The target was the tail assembly chaperone from Comamonadaceae.

Target sequence: MAQKLKINAKPTFSAPVVLRLAADNGEVQDVPFTAIFRRVKGSEANAMQAQLEARQLKDSELLDKVLAGWEGLEAEDGTPFHFTPENRAAAREDWPTFEAAIVFAYFKHQDAAVVKN

Starting binder: HKDYSFLDLYSYLPKFPKELRSAALIILGMIYVAYNGIEPSKALLKEFSEVVRKDAKVTFEILDKFEEILPPDFREAIKEVKKVVEEVLRSQ

Predicted structure:
């Protein structure tokens, strides 16, 4: 049985996402929020990289694997826009670049352990 | 107008040397928003401006490489991003 390093590694990490929207009044707005991502293990990260290089991994499929939450999005009534499959699908439908912005943030803020090779 | 996921484009990043991939990722983000007819966020534009000002020659080299390797659908978007490079340089 292999030993485990004594490190304070959190199972998730956060990254800022900025979505750009046209508001109803014609003004273009930046909508900042925080995405919460799951840290992936080395073997899973390698498998994901292989899928990416083979173009077998789409934005939604990546996010199914790594997106664990978000904070700072509001529903129309001012309450939190909850992290649910239904709300994610609705946001994707309403904002065509919603998931692309999250994927972009993921790769900008990837934990260094796998990326450093 | 064909739909591309961001990951469809990201899959081309390994075509760049590792030392260029951070800049190439920012540039790719600009190409993606231009392709979809969306203005870059203020944050993305700031990061892009920093890439351009650090080394404009490398920025154009990365854009030329993307023009070579990405589907032809992106040629207009790349042309628009090149115009933004020129605007960033003129605003000095």
């Amino acid at each position: 049985m292999a030993q485990k390093l004594k490190i304070n590694a959190k199972p998730t990490f956060s990254a800022p996402v900025v979505l750009r929207l046209a508001a109803d009044n014609g003004e273009v707005q930046d909508v900042p929020f925080t995405a919460i991502f799951r840290r992936v293990k080395g073997s899973e990260a390698n498998a994901m990289q292989a899928q990416l290089e083979a173009r077998q991994l789409k934005d939604s499929e990546l996010l199914d694997k790594v997106l664990a939450g978000w904070e700072g999005l509001e529903a129309e009534d001012g309450t939190p826009f909850h992290f649910t499959p239904e709300n994610r699908a609705a946001a994707r439908e309403d904002w065509p670049t919603f998931e692309a912005a999250i994927v972009f943030a993921y790769f900008k803020h990837q934990d260094a352990a796998v990326v450093k090779n | 107008h064909k739909d591309y996921s961001f990951l469809d484009l990201y899959s081309y990043l390994p075509k760049f040397p590792k030392e260029l991939r951070s800049a190439a990722l920012i540039i790719l983000g600009m190409i993606y928003v231009a392709y979809n007819g969306i203005e870059p966020s203020k944050a993305l534009l700031k990061e892009f401006s920093e890439v351009v000002r650090k080394d404009a020659k490398v920025t154009f080299e990365i854009l030329d490489k993307f023009e070579e390797i990405l589907p032809p659908d992106f040629r207009e978007a790349i042309k628009e991003v090149k115009k933004v490079v020129e605007e960033v340089l003129r605003s000095q």

All structures and outcomes here are computational predictions, and none was checked by experiment.

## Round 1: I38G

The first swap removed the side chain of Ile38, a binder loop residue that rested against the target's Thr97. After I38G, the predicted affinity was about the same, so the starting design stayed on as the parent, the best design so far. Gly38 made no lasting contact with the target, and the binder's Tyr32 also left Thr97. That suggested contact with this threonine was worth little.

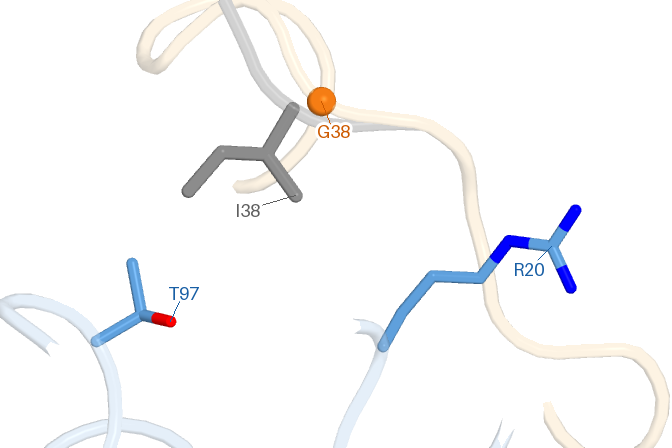
I38G near the target's Arg20 and Thr97, with the old side chain in gray, the new residue in orange and target residues in blue. In every panel, a dashed line is a polar contact in that particular model; a bond that most other predictions lack is treated as absent in the text.

## Round 2: Y32S

Tyr32, on the binder's second helix, lay against the target's Thr97 and Ala100. The Y32S variant was built from the parent, came out as a far weaker binder in the prediction, and was dropped. It could not be placed reliably on the target, so there were no new contacts to interpret. The ring may have supported the interface or the binder's own fold in a way a small polar serine could not.

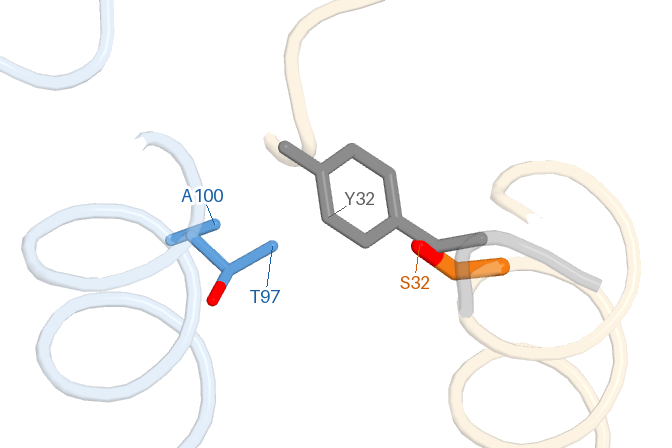
Y32S, shown with the target's Thr97 and Ala100.

## Round 3: Y10R

In the binder's first helix, Tyr10 covered the target's Leu52 and Phe107. When Y10R was applied, predicted binding went down sharply, and the parent was kept. Arg10 still touched Phe107 and formed a salt bridge with the target's Asp111, but it gave up Leu52, while the binder's Phe6 lost the target's Val103. The new charge pair was apparently a poor trade for an aromatic ring over hydrophobic side chains.

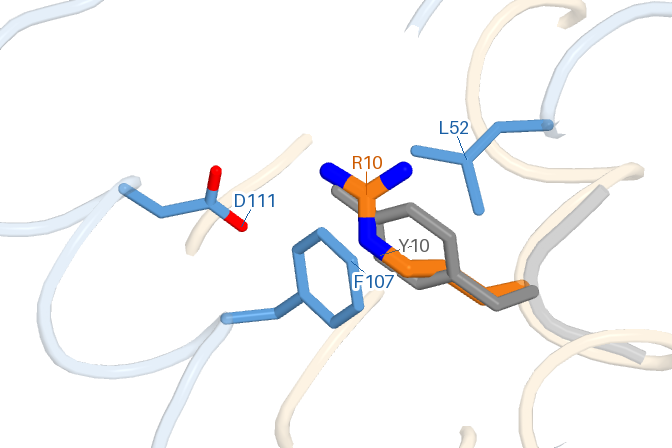
Y10R beside the target's Leu52, Phe107 and Asp111.

## Round 4: A43F

Ala43, in the binder's third helix, only grazed the target's Val18 and Asp30. Going by the prediction, A43F probably left the binder holding the target about as tightly, and it was not carried forward. Phe43 settled against Val18, while the binder's Tyr32 slipped off the target's Thr97. The ring may have stayed too exposed there for the added contact to count for much.

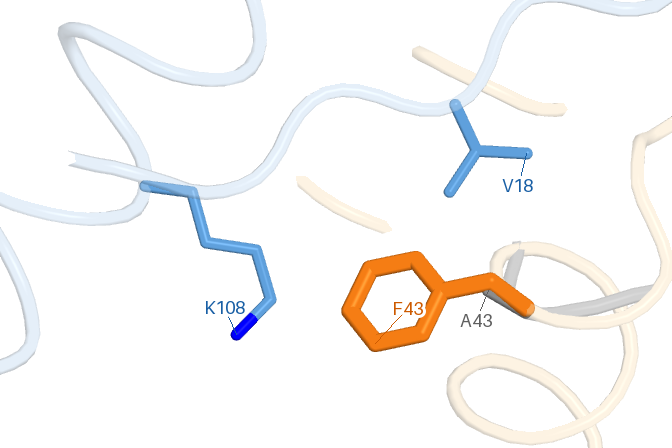
A43F, with the target's Val18 and Lys108 drawn.

## Round 5: G29F

Gly29 sat in the binder's second helix and, having no side chain, hardly reached the target's Phe104. After G29F, the predicted affinity was higher, and this variant became the parent.

Phe29 lay across the target's Ala100, Ala101 and Phe104. Elsewhere, the binder's Lys42 and Ala43 drew up against the target's Asp30 and Val18, respectively, and its Ile26 left the target's Lys108. The small alanines likely left room on the target helix for a ring, which could bury nonpolar surface beside Phe104. Replacing a flexible glycine may also have steadied the binder's helix.

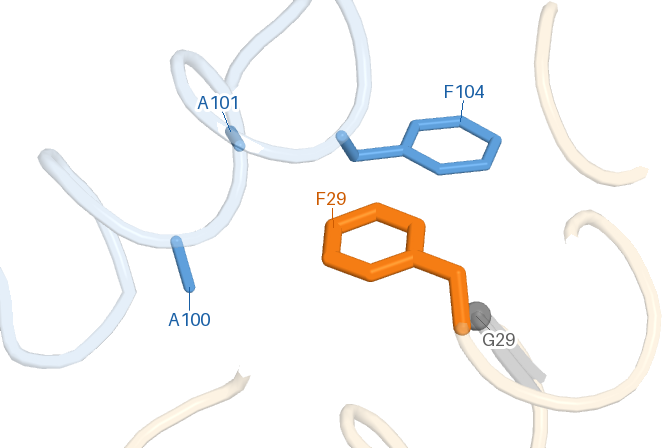
G29F next to the target's Ala100, Ala101 and Phe104.

## Round 6: L7R

Leu7, in the binder's first helix, touched the target's Leu52, Leu57, Lys58, Asp59, Leu62, Val103 and Phe107, and its backbone hydrogen-bonded to Asp59. Built from the new parent, the L7R variant was predicted to be the weaker binder and was set aside.

Arg7 kept the backbone bond, stayed against Leu52, Leu57 and Asp59, and added hydrogen bonds to the backbones of Leu52 and Leu57. Its other contacts went, as did those from the binder's Ser5 to Asp59 and Phe6 to Val103. A long, charged side chain was probably hard to fit into this largely nonpolar spot.

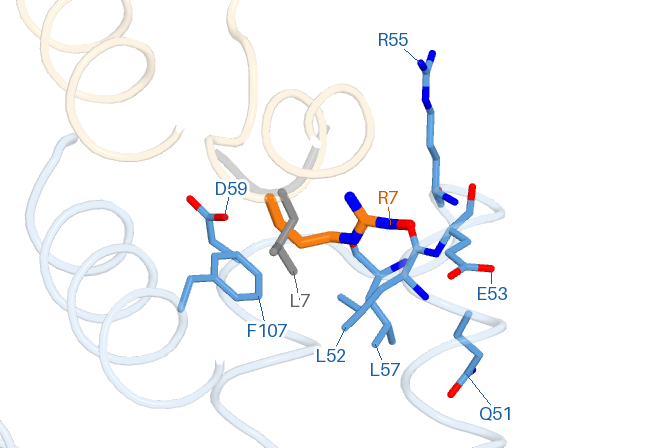
L7R among target residues including Leu52, Leu57, Asp59 and Phe107.

## Round 7: K42A

Lys42, in the binder's third helix, leaned on the target's Asp30 and hydrogen-bonded to it through the backbone. With K42A applied, computed binding stayed essentially flat, and the parent kept its lysine. Ala42 lost the packing but held on to the hydrogen bond. The useful part of this position seemed to be its main chain, which alanine supplied equally well.

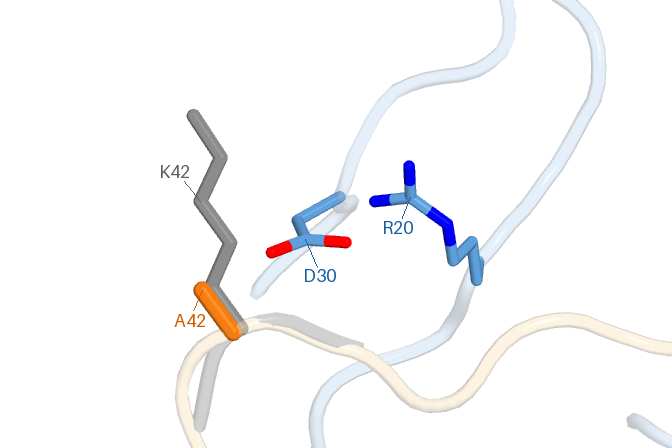
K42A, shown with the target's Arg20 and Asp30.

## Round 8: L7F

This swap put an aromatic ring in place of the binder's Leu7, which was tucked among target residues including Leu52, Leu57, Leu62 and Val103. As modelled, L7F probably left the binder gripping less tightly, so the parent stood.

Phe7 retained the target's Leu52, Leu57 and Phe107 and the backbone bond to Asp59, but no longer touched Lys58, Leu62 or Val103. The binder's Ser5 came off Asp59, and its Asp8 lost a salt bridge to Lys58. Being hydrophobic was evidently not enough, and the ring's bulk may have pushed its neighbors away from the target.

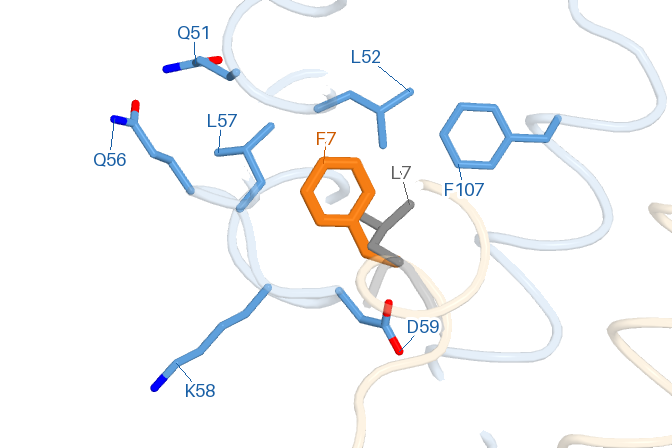
L7F among target residues including Leu52, Leu57, Lys58, Asp59 and Phe107.

## Round 9: F6V

Phe6, in the binder's first helix, pressed against the target's Ala100, Val103 and Phe104 and made a backbone hydrogen bond to Asp59. After F6V, the predicted affinity was far lower, and the swap was discarded.

Val6 kept all of those partners except Phe104. The binder's Tyr10 picked up Phe104 and its Glu39 gained a backbone bond to the target's Arg20, but its Phe29 lost Ala101 and its Ser5 lost Asp59. Valine was likely too short to span the patch, and its branching near the backbone is also unfavorable in helices.

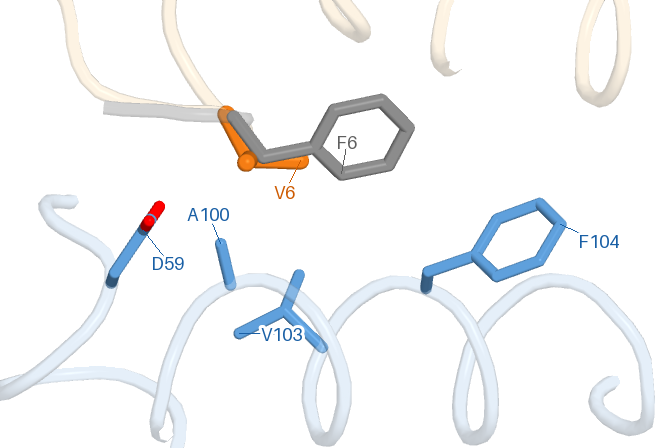
F6V beside the target's Asp59, Ala100, Val103 and Phe104.

## Round 10: Y12W

Tyr12, in the binder's first helix, lay along the target's Arg55 and hydrogen-bonded to it. The Y12W variant, made from the parent, was predicted to be neither clearly stronger nor weaker and was not adopted. Trp12 stayed against Arg55 without the hydrogen bond, and the binder's Glu39 lost its packing with the target's Arg20. Aromatic faces pair well with arginine, so one ring could plausibly stand in for another.

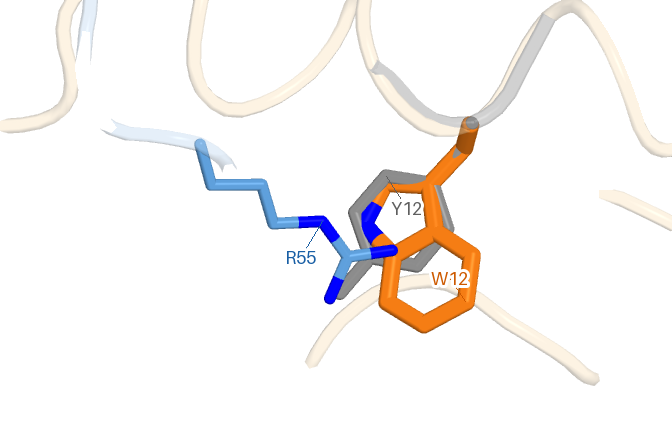
Y12W with the target's Arg55.

## Round 11: F29I

The parent's Phe29 spanned the target's Ala100, Ala101 and Phe104. When F29I was applied, predicted binding fell steeply, so phenylalanine stayed.

Ile29 touched the target's Phe104 and Lys108 but neither alanine. Other contacts shifted too: among them, the binder's Ile26 gained Lys108 and its Tyr32 gained Phe104, while its Phe6 left Ala100 and its Asp8 lost the salt bridge to the target's Lys58. A branched aliphatic side chain apparently could not cover the surface that the flat ring had.

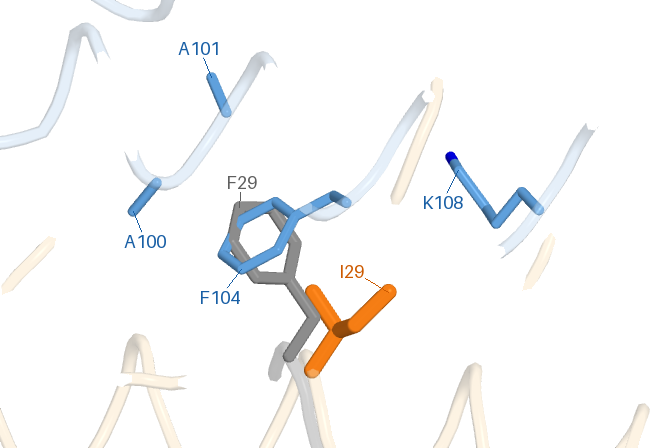
F29I near the target's Ala100, Ala101, Phe104 and Lys108.

## Round 12: F29V

Here valine replaced the binder's Phe29 over the same target patch of Ala100, Ala101 and Phe104. By the prediction, F29V probably left the binder attached far less tightly, and the parent was unchanged. Val29 reached only Phe104. The binder's Pro40 gained a backbone bond to the target's Arg20, but its Leu44 lost Phe104 and its Ser5 lost the target's Asp59. As with isoleucine, leaving the alanines uncovered was a likely cause.

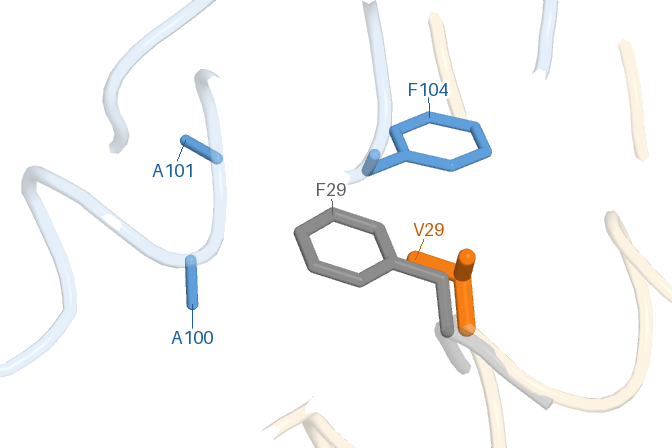
F29V, shown with the target's Ala100, Ala101 and Phe104.

## Round 13: F6M

Flexible methionine took the place of the binder's Phe6, whose ring met the target's Ala100, Val103 and Phe104. After F6M, the computed affinity was lower, and the swap was not kept. Met6 preserved Ala100, Val103 and the backbone bond to the target's Asp59 but missed Phe104, and the binder's Ser5 came away from Asp59. The penalty was milder than with valine, perhaps because methionine is longer and suits a helix better.

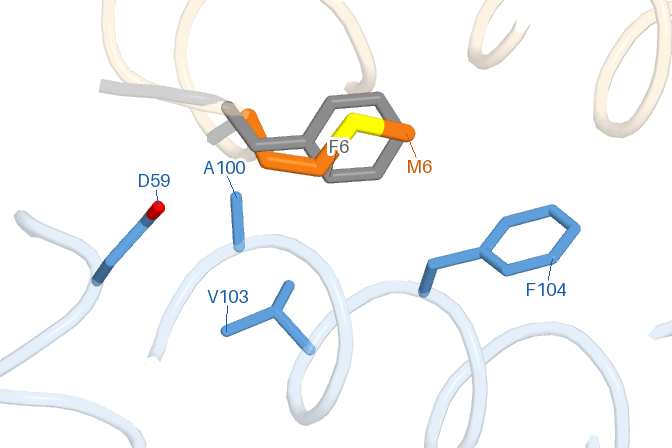
F6M next to the target's Asp59, Ala100, Val103 and Phe104.

## Round 14: Y12F

This swap took the hydroxyl off the binder's Tyr12, which both touched and hydrogen-bonded to the target's Arg55. Built from the parent, the Y12F variant was modelled as about equally strong, so tyrosine remained. Phe12 still lay against Arg55, though the hydrogen bond was gone and the binder's Ser5 lost the target's Asp59. Together with Y12W, this suggested the bond was dispensable.

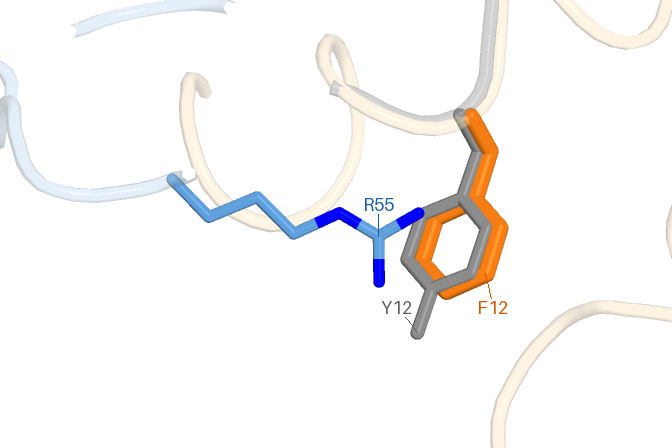
Y12F beside the target's Arg55.

## Round 15: S41K

Ser41, in the loop before the binder's third helix, nestled against the target's Val18 and Arg20. With S41K applied, predicted binding went down, and the parent was retained.

Lys41 found no stable partner. The binder's Glu39 lost its packing and salt bridge with Arg20, and its Lys42 lost the backbone bond to the target's Asp30, although its Ile26 and Leu45 gained the target's Phe104. A long, positive side chain next to Arg20 may have pried the loop off the target's strands.

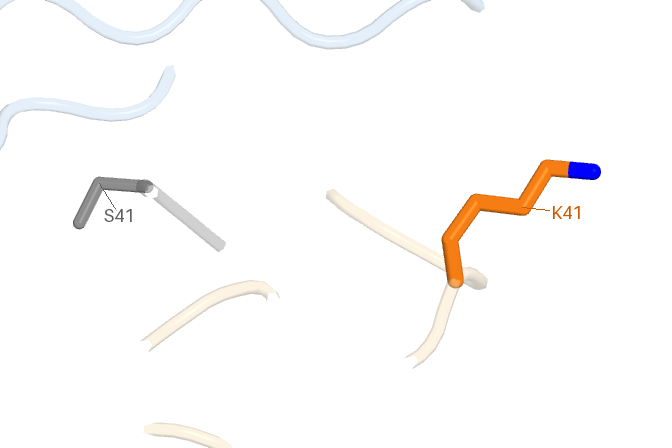
S41K, with the old binder laid onto the new pose and no target residue close enough to draw.

## Round 16: L7A

This swap trimmed the binder's Leu7 to a methyl group. The leucine had touched the target's Leu52, Leu57, Leu62, Val103 and Phe107, as well as Lys58 and Asp59. According to the prediction, L7A probably left the binder holding the target more tightly, and it became the parent.

Ala7 kept only Lys58 and Asp59, including the backbone bond. However, the binder's Ser5 now hydrogen-bonded to both the backbone and side chain of Asp59, and its Phe6 reached Phe107. A small residue may have let the start of the helix seat better, which would also fit the losses with bulkier arginine and phenylalanine.

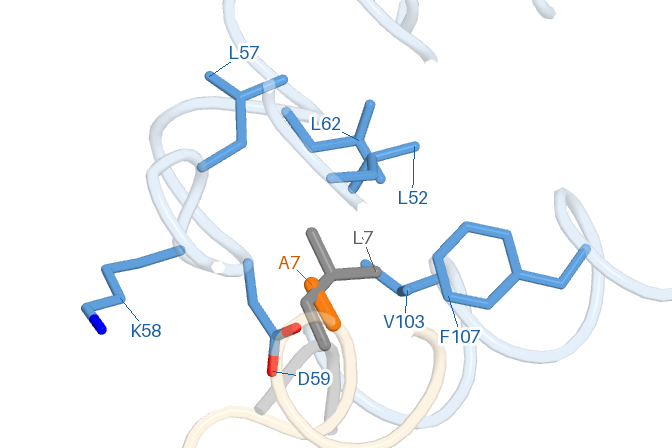
L7A among the target's Leu52, Leu57, Lys58, Asp59, Leu62, Val103 and Phe107.

## Round 17: E47D

Glu47, in the binder's third helix, formed a salt bridge with the target's Lys108. After E47D, the predicted affinity was about the same, and glutamate stayed. Asp47 kept the bridge, while the binder's Ser41 left the target's Arg20 and its Ala43 lost a backbone bond to the target's Asp30. The flexible lysine could presumably reach either acid.

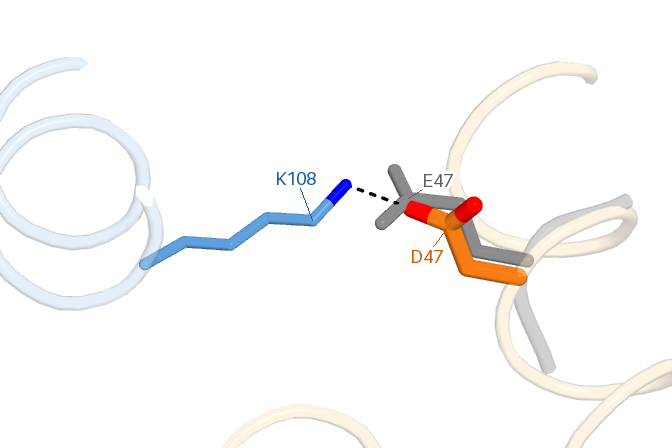
E47D with the target's Lys108.

## The final design and what the predictions favored

The best design carried G29F and L7A. It was predicted to bind far better than the start, with a confidently modelled interface.

Final binder: HKDYSFADLYSYLPKFPKELRSAALIILFMIYVAYNGIEPSKALLKEFSEVVRKDAKVTFEILDKFEEILPPDFREAIKEVKKVVEEVLRSQ

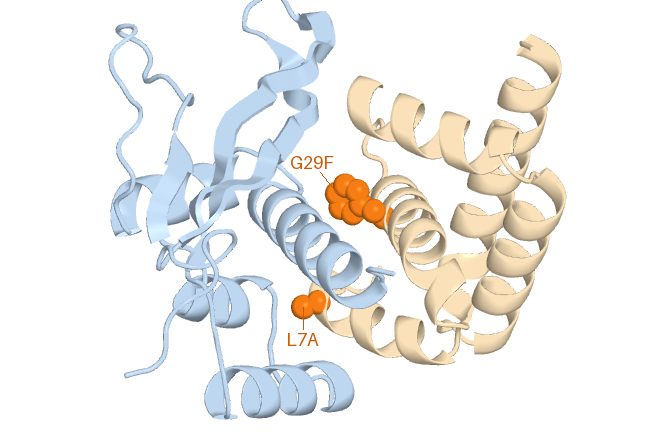
The whole final complex, with the target in pale blue, the binder in pale orange and the side chains that differ from the start as orange spheres.

The predictions favored aromatic rings over the target's nonpolar helical surface. The binder's Phe6 and Phe29 shared the target's Ala100 and Phe104, its Tyr10 covered Leu52 and Phe107, and its Tyr32 lay by Ala100. At binder position 7 they favored a small side chain, with Ser5 and the nearby backbone hydrogen-bonding to the target's Asp59, even though leucine had touched more of the target. Serine was also preferred to lysine at binder position 41, beside the target's Arg20.

Binder positions 12, 38, 42, 43 and 47 tolerated the swaps tried, though only aromatics were tested at 12 and only an acid at 47. The changes to avoid, by these predictions, were aliphatic replacements at 6 or 29, arginine at 10, serine at 32, bulk at 7 and a long positive side chain at 41.